# Editing a nanobody against a bacterial NifU domain protein

The target is a bacterial NIF system FeS cluster assembly NifU N-terminal domain-containing protein.

Target sequence: MYQQLIIDHNKNPRNFCKLENASHSADGYNPLCGDEITVSFIEKDSIIENIAFMGSGCAISKASASIMTSTLKGMKVEDAKALFEKFHTLATTGESTNDMGKLSVLAGVHKYPARVKCATLAWHTFQGALNNSQEIIKTE

Starting nanobody, numbered sequentially along the chain rather than by an antibody scheme: EVQLVESGGGLVQPGRSLTLSCAASGFTISGANVGWYRQAPGKQRELVAAIAGKYPNYADSVKGRFTISRDNAKNSIYLQMNSLRPEDTALYYCAAFDFATVSDYWGQGTQVTVSS

Modelled complex:
């Protein structure tokens, strides 16, 4: 059963902290809305052992980051990459599969291109963190 | 101005049915996450039913008895409540999250009282 997840994750964000000794980190920025986030995680044996985010932004970007970190924790990196592809399809078209779980609450952004950028910022920043990018990840 | 206006509440005997309606104006519900919440005296507001994405979701206490639906042509949300129990007595609120404005909207509520 889903509650009003976007509001819950915006008001009570999960994994909203500084992650010490992170093996991967990146910064992301959405110039349209001014959303700013940092995604960091610890990878061991191709598993996302722990993941966190910090930053500021709209309710959609914060909820997306909160749900993302909760979903990716404990996941294999390859499965996280595959999930991002599915999430990108959900955010751009509204289509989901039954394995999307709580992420499906963000499907409505597909009708609003600016909101798609809010919803995907955390995921693009995660991808940047996988590469240990020192550049700011943008969702222009 | 955005408004959510609930109707259909009332006093009913246990085992009976009610249909709650929520008329939305000032925004379009077709792309929104929508739901029904309730609050009994002295208790916290709790989710009853919601539609987010394709699928409805229900609180365990109402599963199999209540049905949420949406009529995009009428810009309205409904809650069909069957086999009502005294524990269902509460003020029922319609709520929506609108992705266009990134805003959460609430109605003023409609009272449902289940008593013999």
């Amino acid at each position: 059963m889903y509650q009003q997840l976007i509001i819950d994750h915006n008001k009570n964000p999960r994994n909203f902290c500084k992650l010490e000794n992170a093996s991967h980190s990146a910064d992301g920025y959405n110039p349209l809305c001014g959303d700013e986030i940092t995604v960091s995680f610890i990878e061991k044996d191709s598993i996302i052992e722990n993941i966190a985010f910090m930053g500021s932004g709209c309710a959609i970007s914060k909820a997306s980051a909160s749900i993302m970190t909760s979903t990716l924790k404990g996941m294999k990196v390859e499965d996280a990459k595959a999930l991002f592809e599915k999430f990108h399809t959900l955010a751009t078209t509204g289509e989901s599969t039954n394995d999307m779980g709580k992420l499906s609450v963000l499907a409505g952004v597909h009708k609003y291109p600016a909101r798609v950028k809010c919803a995907t910022l955390a995921w693009h920043t995660f991808q940047g963190a996988l590469n240990n990018s020192q550049e700011i990840i943008k969702t222009e | 101005e955005v408004q959510l206006v609930e109707s259909g509440g009332g006093l009913v005997q246990p085992g009976r049915s009610l249909t709650l309606s929520c008329a939305a104006s000032g925004f379009t519900i077709s792309g929104a996450n929508v739901g029904w919440y309730r609050q009994a005296p002295g208790k916290q507001r709790e989710l009853v039913a919601a539609i987010a994405g394709k699928y409805p979701n229900y609180a365990d206490s109402v599963k199999g008895r209540f049905t949420i639906s949406r009529d995009n042509a009428k810009n309205s949300i409904y809650l069909q409540m069957n086999s009502l129990r005294p524990e269902d007595t509460a003020l029922y609120y319609c709520a929506a999250f609108d992705f266009a404005t990134v805003s959460d909207y609430w109605g003023q509520g409609t009272q449902v009282t289940v008593s013999s």

Every structure and binding outcome here is a computed prediction, and none comes from an experiment.

## 1. Phe99 to Glu

Editing Phe99 to Glu in CDR3 makes the nanobody far less likely to bind, by the model. In the parent, here the starting design, the phenyl ring nestles among the target's Ile6, Leu106, Gly108, Val109 and Tyr112, while the residue's backbone hydrogen-bonds to target Arg115. With Glu, the model finds no reliable placement for the nanobody. Burying a carboxylate in such nonpolar surroundings is probably too costly, and Phe99 stays.

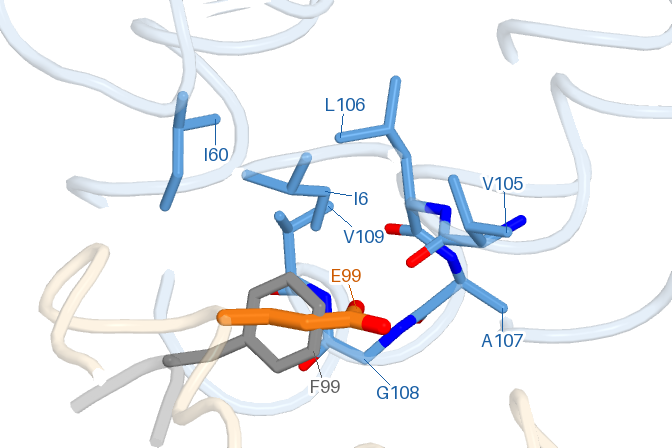
Phe99 to Glu, overlaid on the parent's pose, with the old side chain in gray, the new one in orange, and target residues including Ile6, Leu106 and Val109 in blue. Here and below, any dashes link polar atoms that lie close in one sampled model; the text follows the consensus of the predictions, so the two can differ.

## 2. Phe99 to Gln

With Phe99 to Gln, predicted binding is greatly reduced. Gln has nearly the shape of Glu without the charge, yet the ring's contacts again give way to an uncertain binding mode. This suggests that the patch around target Ile6 and Val109 disfavors polar groups even when they are neutral. The edit is dropped.

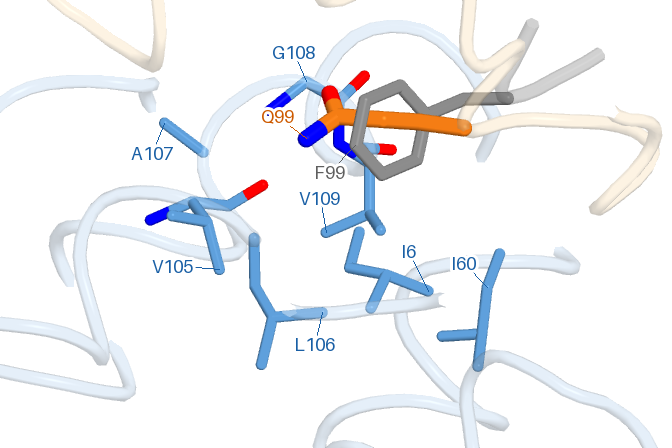
Phe99 to Gln, overlaid on the parent's pose, near target Ile6, Leu106 and Val109.

## 3. Phe99 to Tyr

The design carrying Phe99 to Tyr is far inferior by the score. Tyr keeps the aromatic ring and adds only a hydroxyl, but no dependable complex emerges. The site between target Ile6, Val109 and Tyr112 may lack room for that hydroxyl or a partner to hydrogen-bond with it. Even a conservative edit can be costly where a side chain is closely surrounded. The parent stands.

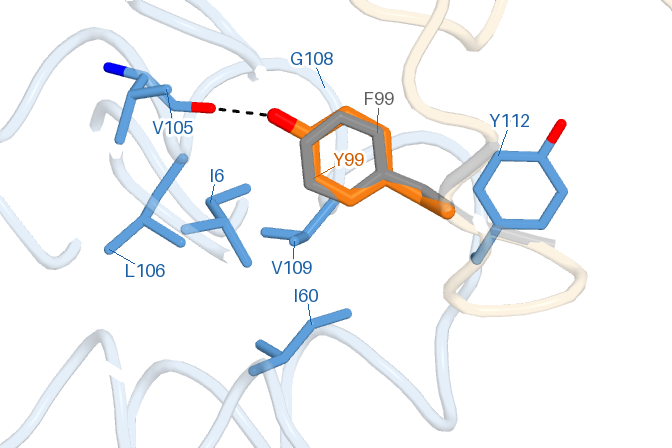
Phe99 to Tyr among target Ile6, Val109 and Tyr112.

## 4. Phe97 to Thr

Phe97 to Thr, also in CDR3, is predicted to destabilize the complex severely. The parent's ring lies against Ile6 and Ile7 on a target helix, whereas the Thr design cannot be placed with any certainty. A short, partly polar side chain probably cannot cover these isoleucines as a broad ring does. Phe97 is retained.

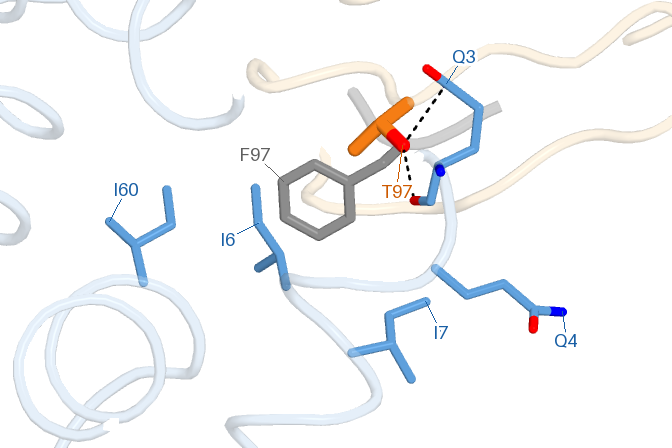
Phe97 to Thr beside target Ile6, Ile7 and Ile60.

## 5. Ser30 to Asp

With Ser30 to Asp in CDR1, the nanobody is predicted to bind more tightly. Ser30 makes a hydrogen bond to target Lys111, and Asp turns this into a salt bridge. Nanobody Asn33 also gains contact with target Gln3. The likely benefit is charge complementarity, since a position already within reach of the lysine now carries the opposite charge. This design becomes the parent.

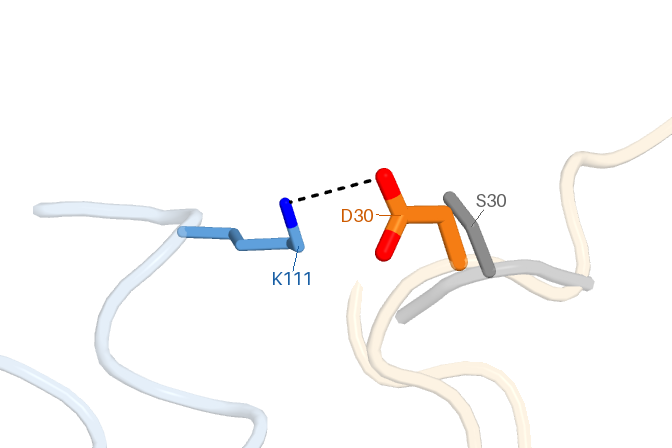
Ser30 to Asp next to target Lys111.

## 6. Asn33 to His and Asn57 to Ile

Together, Asn33 to His in CDR1 and Asn57 to Ile in CDR2 sharply reduce predicted binding. In the parent, Asn33 touches target Gln3 and hydrogen-bonds to the backbone of target Val105, while Asn57 rests against target Tyr2. The edited nanobody has no well-defined position on the target. His may be unable to reproduce the backbone hydrogen bond, but either edit could be responsible, and neither is kept.

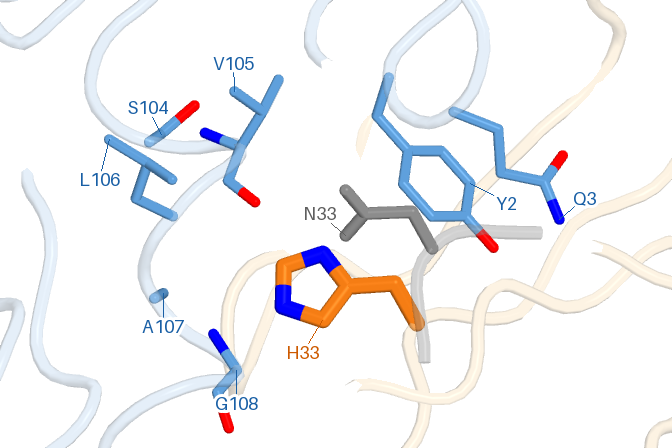
Asn33 to His with target Tyr2, Gln3 and Val105.

## 7. Thr101 to Glu

Thr101 to Glu in CDR3 leaves predicted binding essentially unchanged. Both side chains only graze target Arg115, and no salt bridge forms. An opposite charge nearby is apparently not enough: the side chain probably has to be aimed at its partner, as nanobody Asp30 is. The parent keeps Thr101.

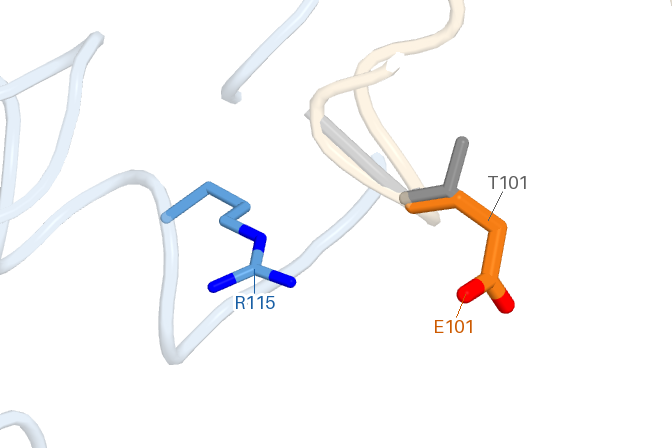
Thr101 to Glu near target Arg115.

## 8. Ala52 to Val

Ala52 to Val in CDR2 is predicted to stabilize the complex. Both residues contact target Val105, and framework Leu47 of the nanobody now also meets target Tyr2. The extra methyl groups of Val plausibly fill the space beside a nonpolar partner more completely, without burying any polar atom. The edit joins Asp30 in the new parent.

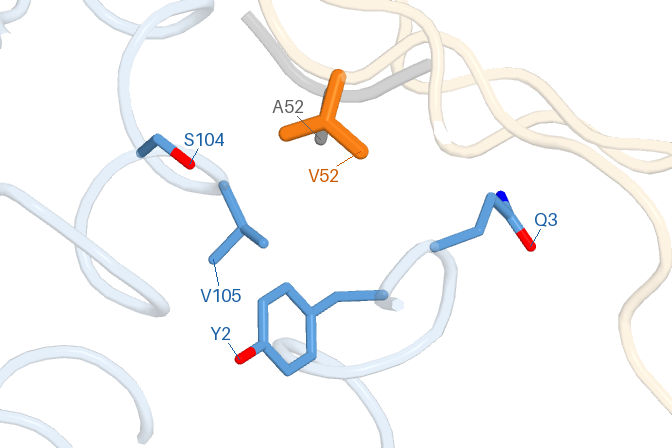
Ala52 to Val beside target Tyr2, Ser104 and Val105.

## 9. Phe99 to Asp

After Phe99 to Asp, the nanobody is predicted to bind much more weakly. The parent's ring still occupies the site formed by target Ile6, Leu106, Gly108, Val109 and Tyr112, but the Asp design yields no trustworthy arrangement of the chains. Being short and charged, Asp would probably leave a cavity and lose its hydration as well. It is discarded.

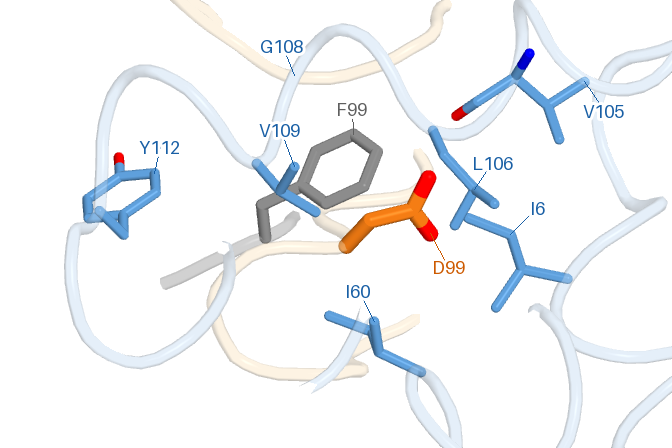
Phe99 to Asp, overlaid on the parent's pose, with target Ile6, Val109 and Tyr112.

## 10. Phe99 to Met

Phe99 to Met gives a design about as likely to bind as the parent, by the model. Met keeps the contacts with target Ile6, Gly108 and Tyr112 and the backbone hydrogen bond to target Arg115, though it loses Leu106 and Val109. Set beside Glu, Gln, Tyr and Asp, this suggests that the site needs nonpolar bulk that fits, and that a ring is optional. With no gain, Phe99 remains.

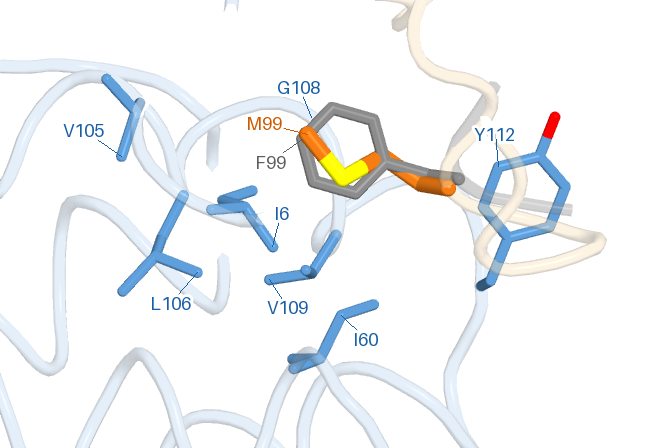
Phe99 to Met among target Ile6, Gly108 and Tyr112.

## 11. Ile29 to Leu and Asp104 to Asn

The design combining Ile29 to Leu in CDR1 with Asp104 to Asn in CDR3 is superior by the score. Position 29 has no lasting contact with the target in either form. Asp104 hydrogen-bonds to target Gln4 and touches Ile7, whereas Asn104 hydrogen-bonds to target Gln3 and lies against Gln4 and Ile7. Nanobody Asn33 also gains packing against target Val105.

A neutral amide, able to donate and accept hydrogen bonds, may suit this uncharged stretch better than a carboxylate. Leu29 could also help by adjusting CDR1, so the credit cannot be assigned. Both edits pass into the new parent.

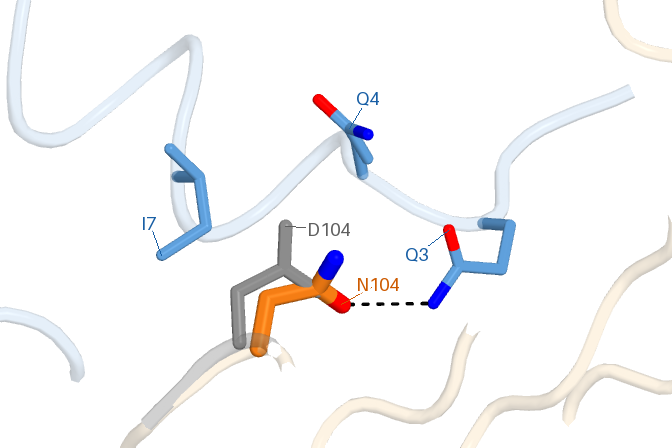
Asp104 to Asn with target Gln3, Gln4 and Ile7.

## 12. Asn33 to Arg

Predicted binding is greatly reduced by Asn33 to Arg in CDR1. Arg still touches target Val105, but the hydrogen bonds to that residue's backbone and to target Gln3 disappear, and the nanobody shifts. Its Tyr37 loses a hydrogen bond to target Gln3, and its Leu47 leaves target Met1 and Gln3.

New contacts, from nanobody Val52, Tyr55 and Ala96 to target Ala107, Glu95 and Gln4 respectively, do not compensate. The long side chain seems not to fit where a compact amide does, and Asn33 is kept.

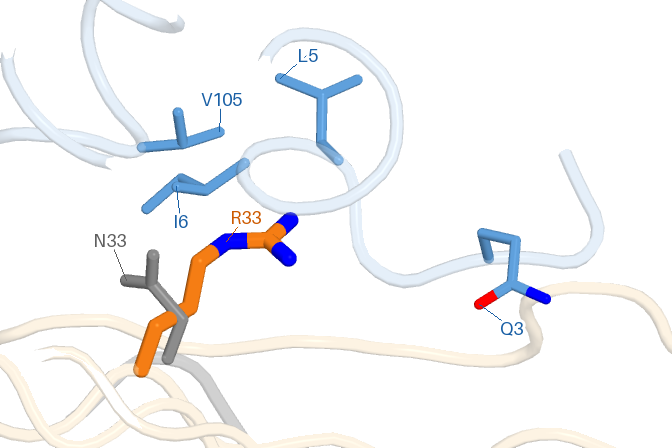
Asn33 to Arg near target Gln3, Ile6 and Val105.

## 13. Ala95 to Gln

With Ala95 to Gln at the base of CDR3, the nanobody is predicted to bind more weakly. Ala scarcely reaches target Gln3, while Gln lies against it and forms a hydrogen bond. Nanobody Val34 and Ala50 also gain contacts with Gln3, and Asn104 gains a hydrogen bond to target Gln4.

However, nanobody Tyr37 loses its hydrogen bond to Gln3, and Asn33 and Val52 lose their packing against target Val105 and Ser104, respectively. The added interactions appear to displace more valuable ones, so the edit is dropped.

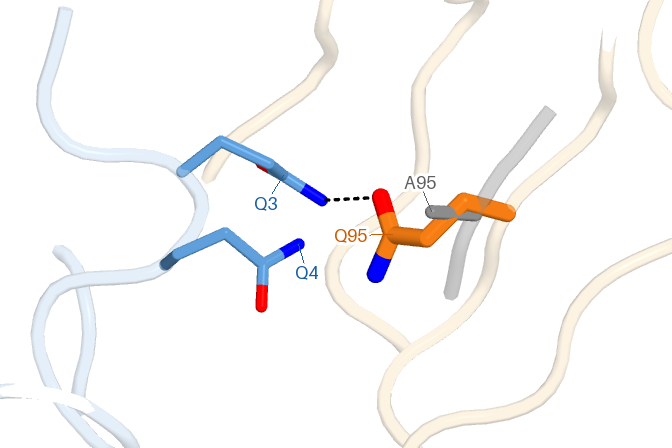
Ala95 to Gln beside target Gln3 and Gln4.

## 14. Ala59 to Val

Ala59 to Val in the nanobody's CDR2 is level with the parent by the score. Either residue makes only glancing contact with target Met1. Unlike position 52, this position seems too peripheral for extra methyl groups to find a surface to cover. The parent is unchanged.

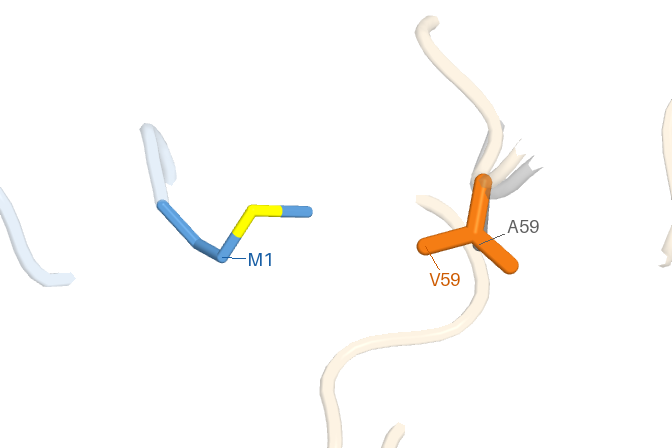
Nanobody Ala59 to Val near target Met1.

## 15. Ala96 to Arg

By the model, Ala96 to Arg in CDR3 makes binding far less likely. Ala96 hardly meets target Gln3, and the Arg design has no reliably modelled complex, so direct contacts do not explain the loss. One possibility is that a large, charged residue disturbs the base of the loop carrying Phe97 and Phe99. Ala96 stays.

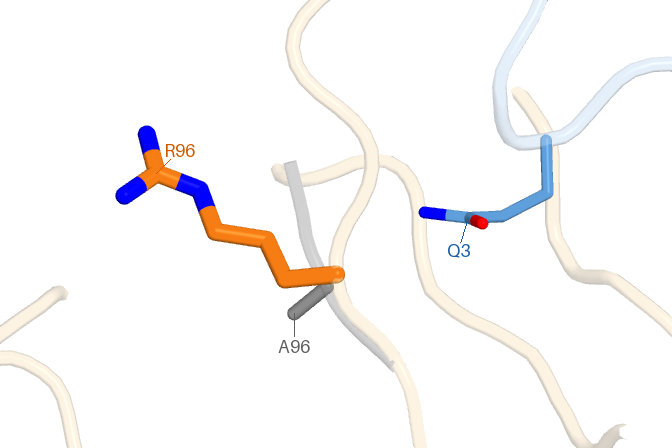
Ala96 to Arg, overlaid on the parent's pose, with target Gln3.

## 16. Val52 to Ala and Val102 to Leu

Pairing Val52 to Ala in CDR2 with Val102 to Leu in CDR3 leaves predicted binding about the same. Ala52 still touches target Val105 and trades packing against target Ser104 for a backbone hydrogen bond. Leu102 contacts target Ile60 and Arg115 just as Val does, and nanobody Phe99 gains contact with Ile60.

Since Val52 is favored over Ala in design 8, Leu102 may be offsetting the reversal, but it is not tested alone. Neither edit is carried forward.

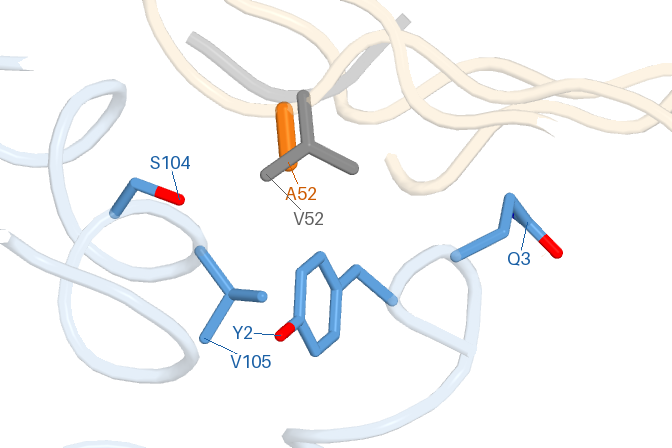
Val52 to Ala beside target Ser104 and Val105.

## 17. Val34 to Gln

Val34 to Gln in CDR1 is predicted to destabilize the complex. Both residues merely brush target Gln3, and the differences lie elsewhere. Nanobody Asn104 gains a hydrogen bond to target Gln4, but Asn33, Leu47 and Val52 lose packing against target Val105, Gln3 and Ser104, respectively. This position usually points into a nanobody's core, so a longer, polar residue may unsettle the neighbors that face the target. The parent keeps Val34.

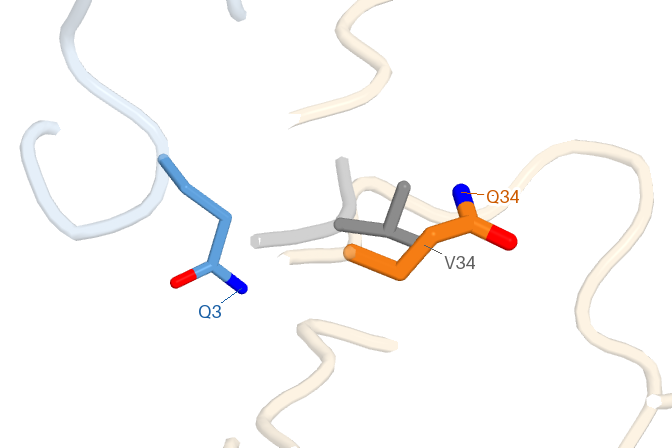
Val34 to Gln near target Gln3.

## 18. Tyr58 to Leu and Phe97 to Tyr

With Tyr58 to Leu in CDR2 and Phe97 to Tyr in CDR3, the nanobody is predicted to bind about as tightly as the parent. Position 58 stays at the fringe of target Met1, and Tyr97 preserves the contacts with target Ile6 and Ile7. Position 97 thus seems to accept a hydroxyl that position 99 does not, although the paired edits could mask each other's effects. The parent is retained.

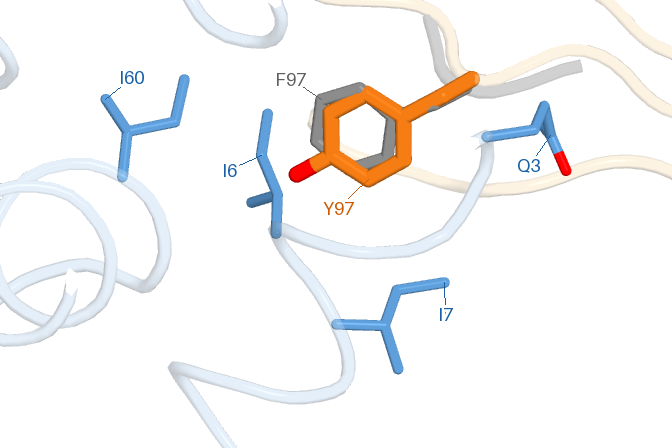
Phe97 to Tyr with target Ile6, Ile7 and Ile60.

## The final design and what the target favors

The best design overall is design 11, which is far superior to the starting nanobody by the score. It carries Ile29 to Leu, Ser30 to Asp, Ala52 to Val and Asp104 to Asn.

Final sequence: EVQLVESGGGLVQPGRSLTLSCAASGFTLDGANVGWYRQAPGKQRELVAAIVGKYPNYADSVKGRFTISRDNAKNSIYLQMNSLRPEDTALYYCAAFDFATVSNYWGQGTQVTVSS

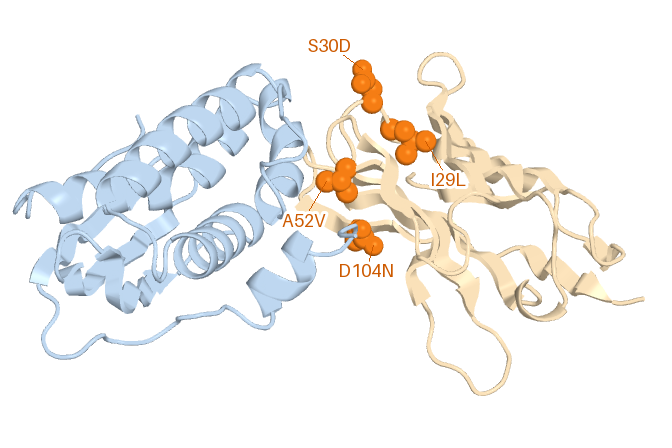
The whole final complex, with the target in pale blue, the nanobody in pale orange and the side chains that differ from the start as orange spheres.

Above all, the predictions favor a nonpolar center in CDR3. Position 99 needs Phe or Met against target Ile6, Gly108 and Tyr112, and position 97 appears to need a broad ring over target Ile6 and Ile7. Aliphatic residues extend this surface, with Val52 against target Val105 and Val or perhaps Leu at position 102 against target Ile60.

Around that center, the predictions favor compact, well-placed polar groups: Asp30 paired with target Lys111, and Asn33 bonded to the backbone of target Val105. Asn104, favored in combination with Leu29, joins framework Tyr37, Leu47 and Trp106 along the target's N-terminal stretch. The final model also pairs nanobody Lys54 with target Glu95 and Tyr55 with the backbone of target Ser96, though no edit tests these positions.

The model disfavors charged or polar side chains at nanobody position 99, including Tyr, as well as Thr at 97 and Arg at 33. It also disfavors long polar replacements for Val34, Ala95 and Ala96, even though these residues have little contact with the target. Edits at the rim, such as at 59 and 101, make little predicted difference. The predictions favor refining existing contacts while leaving the surrounding network intact.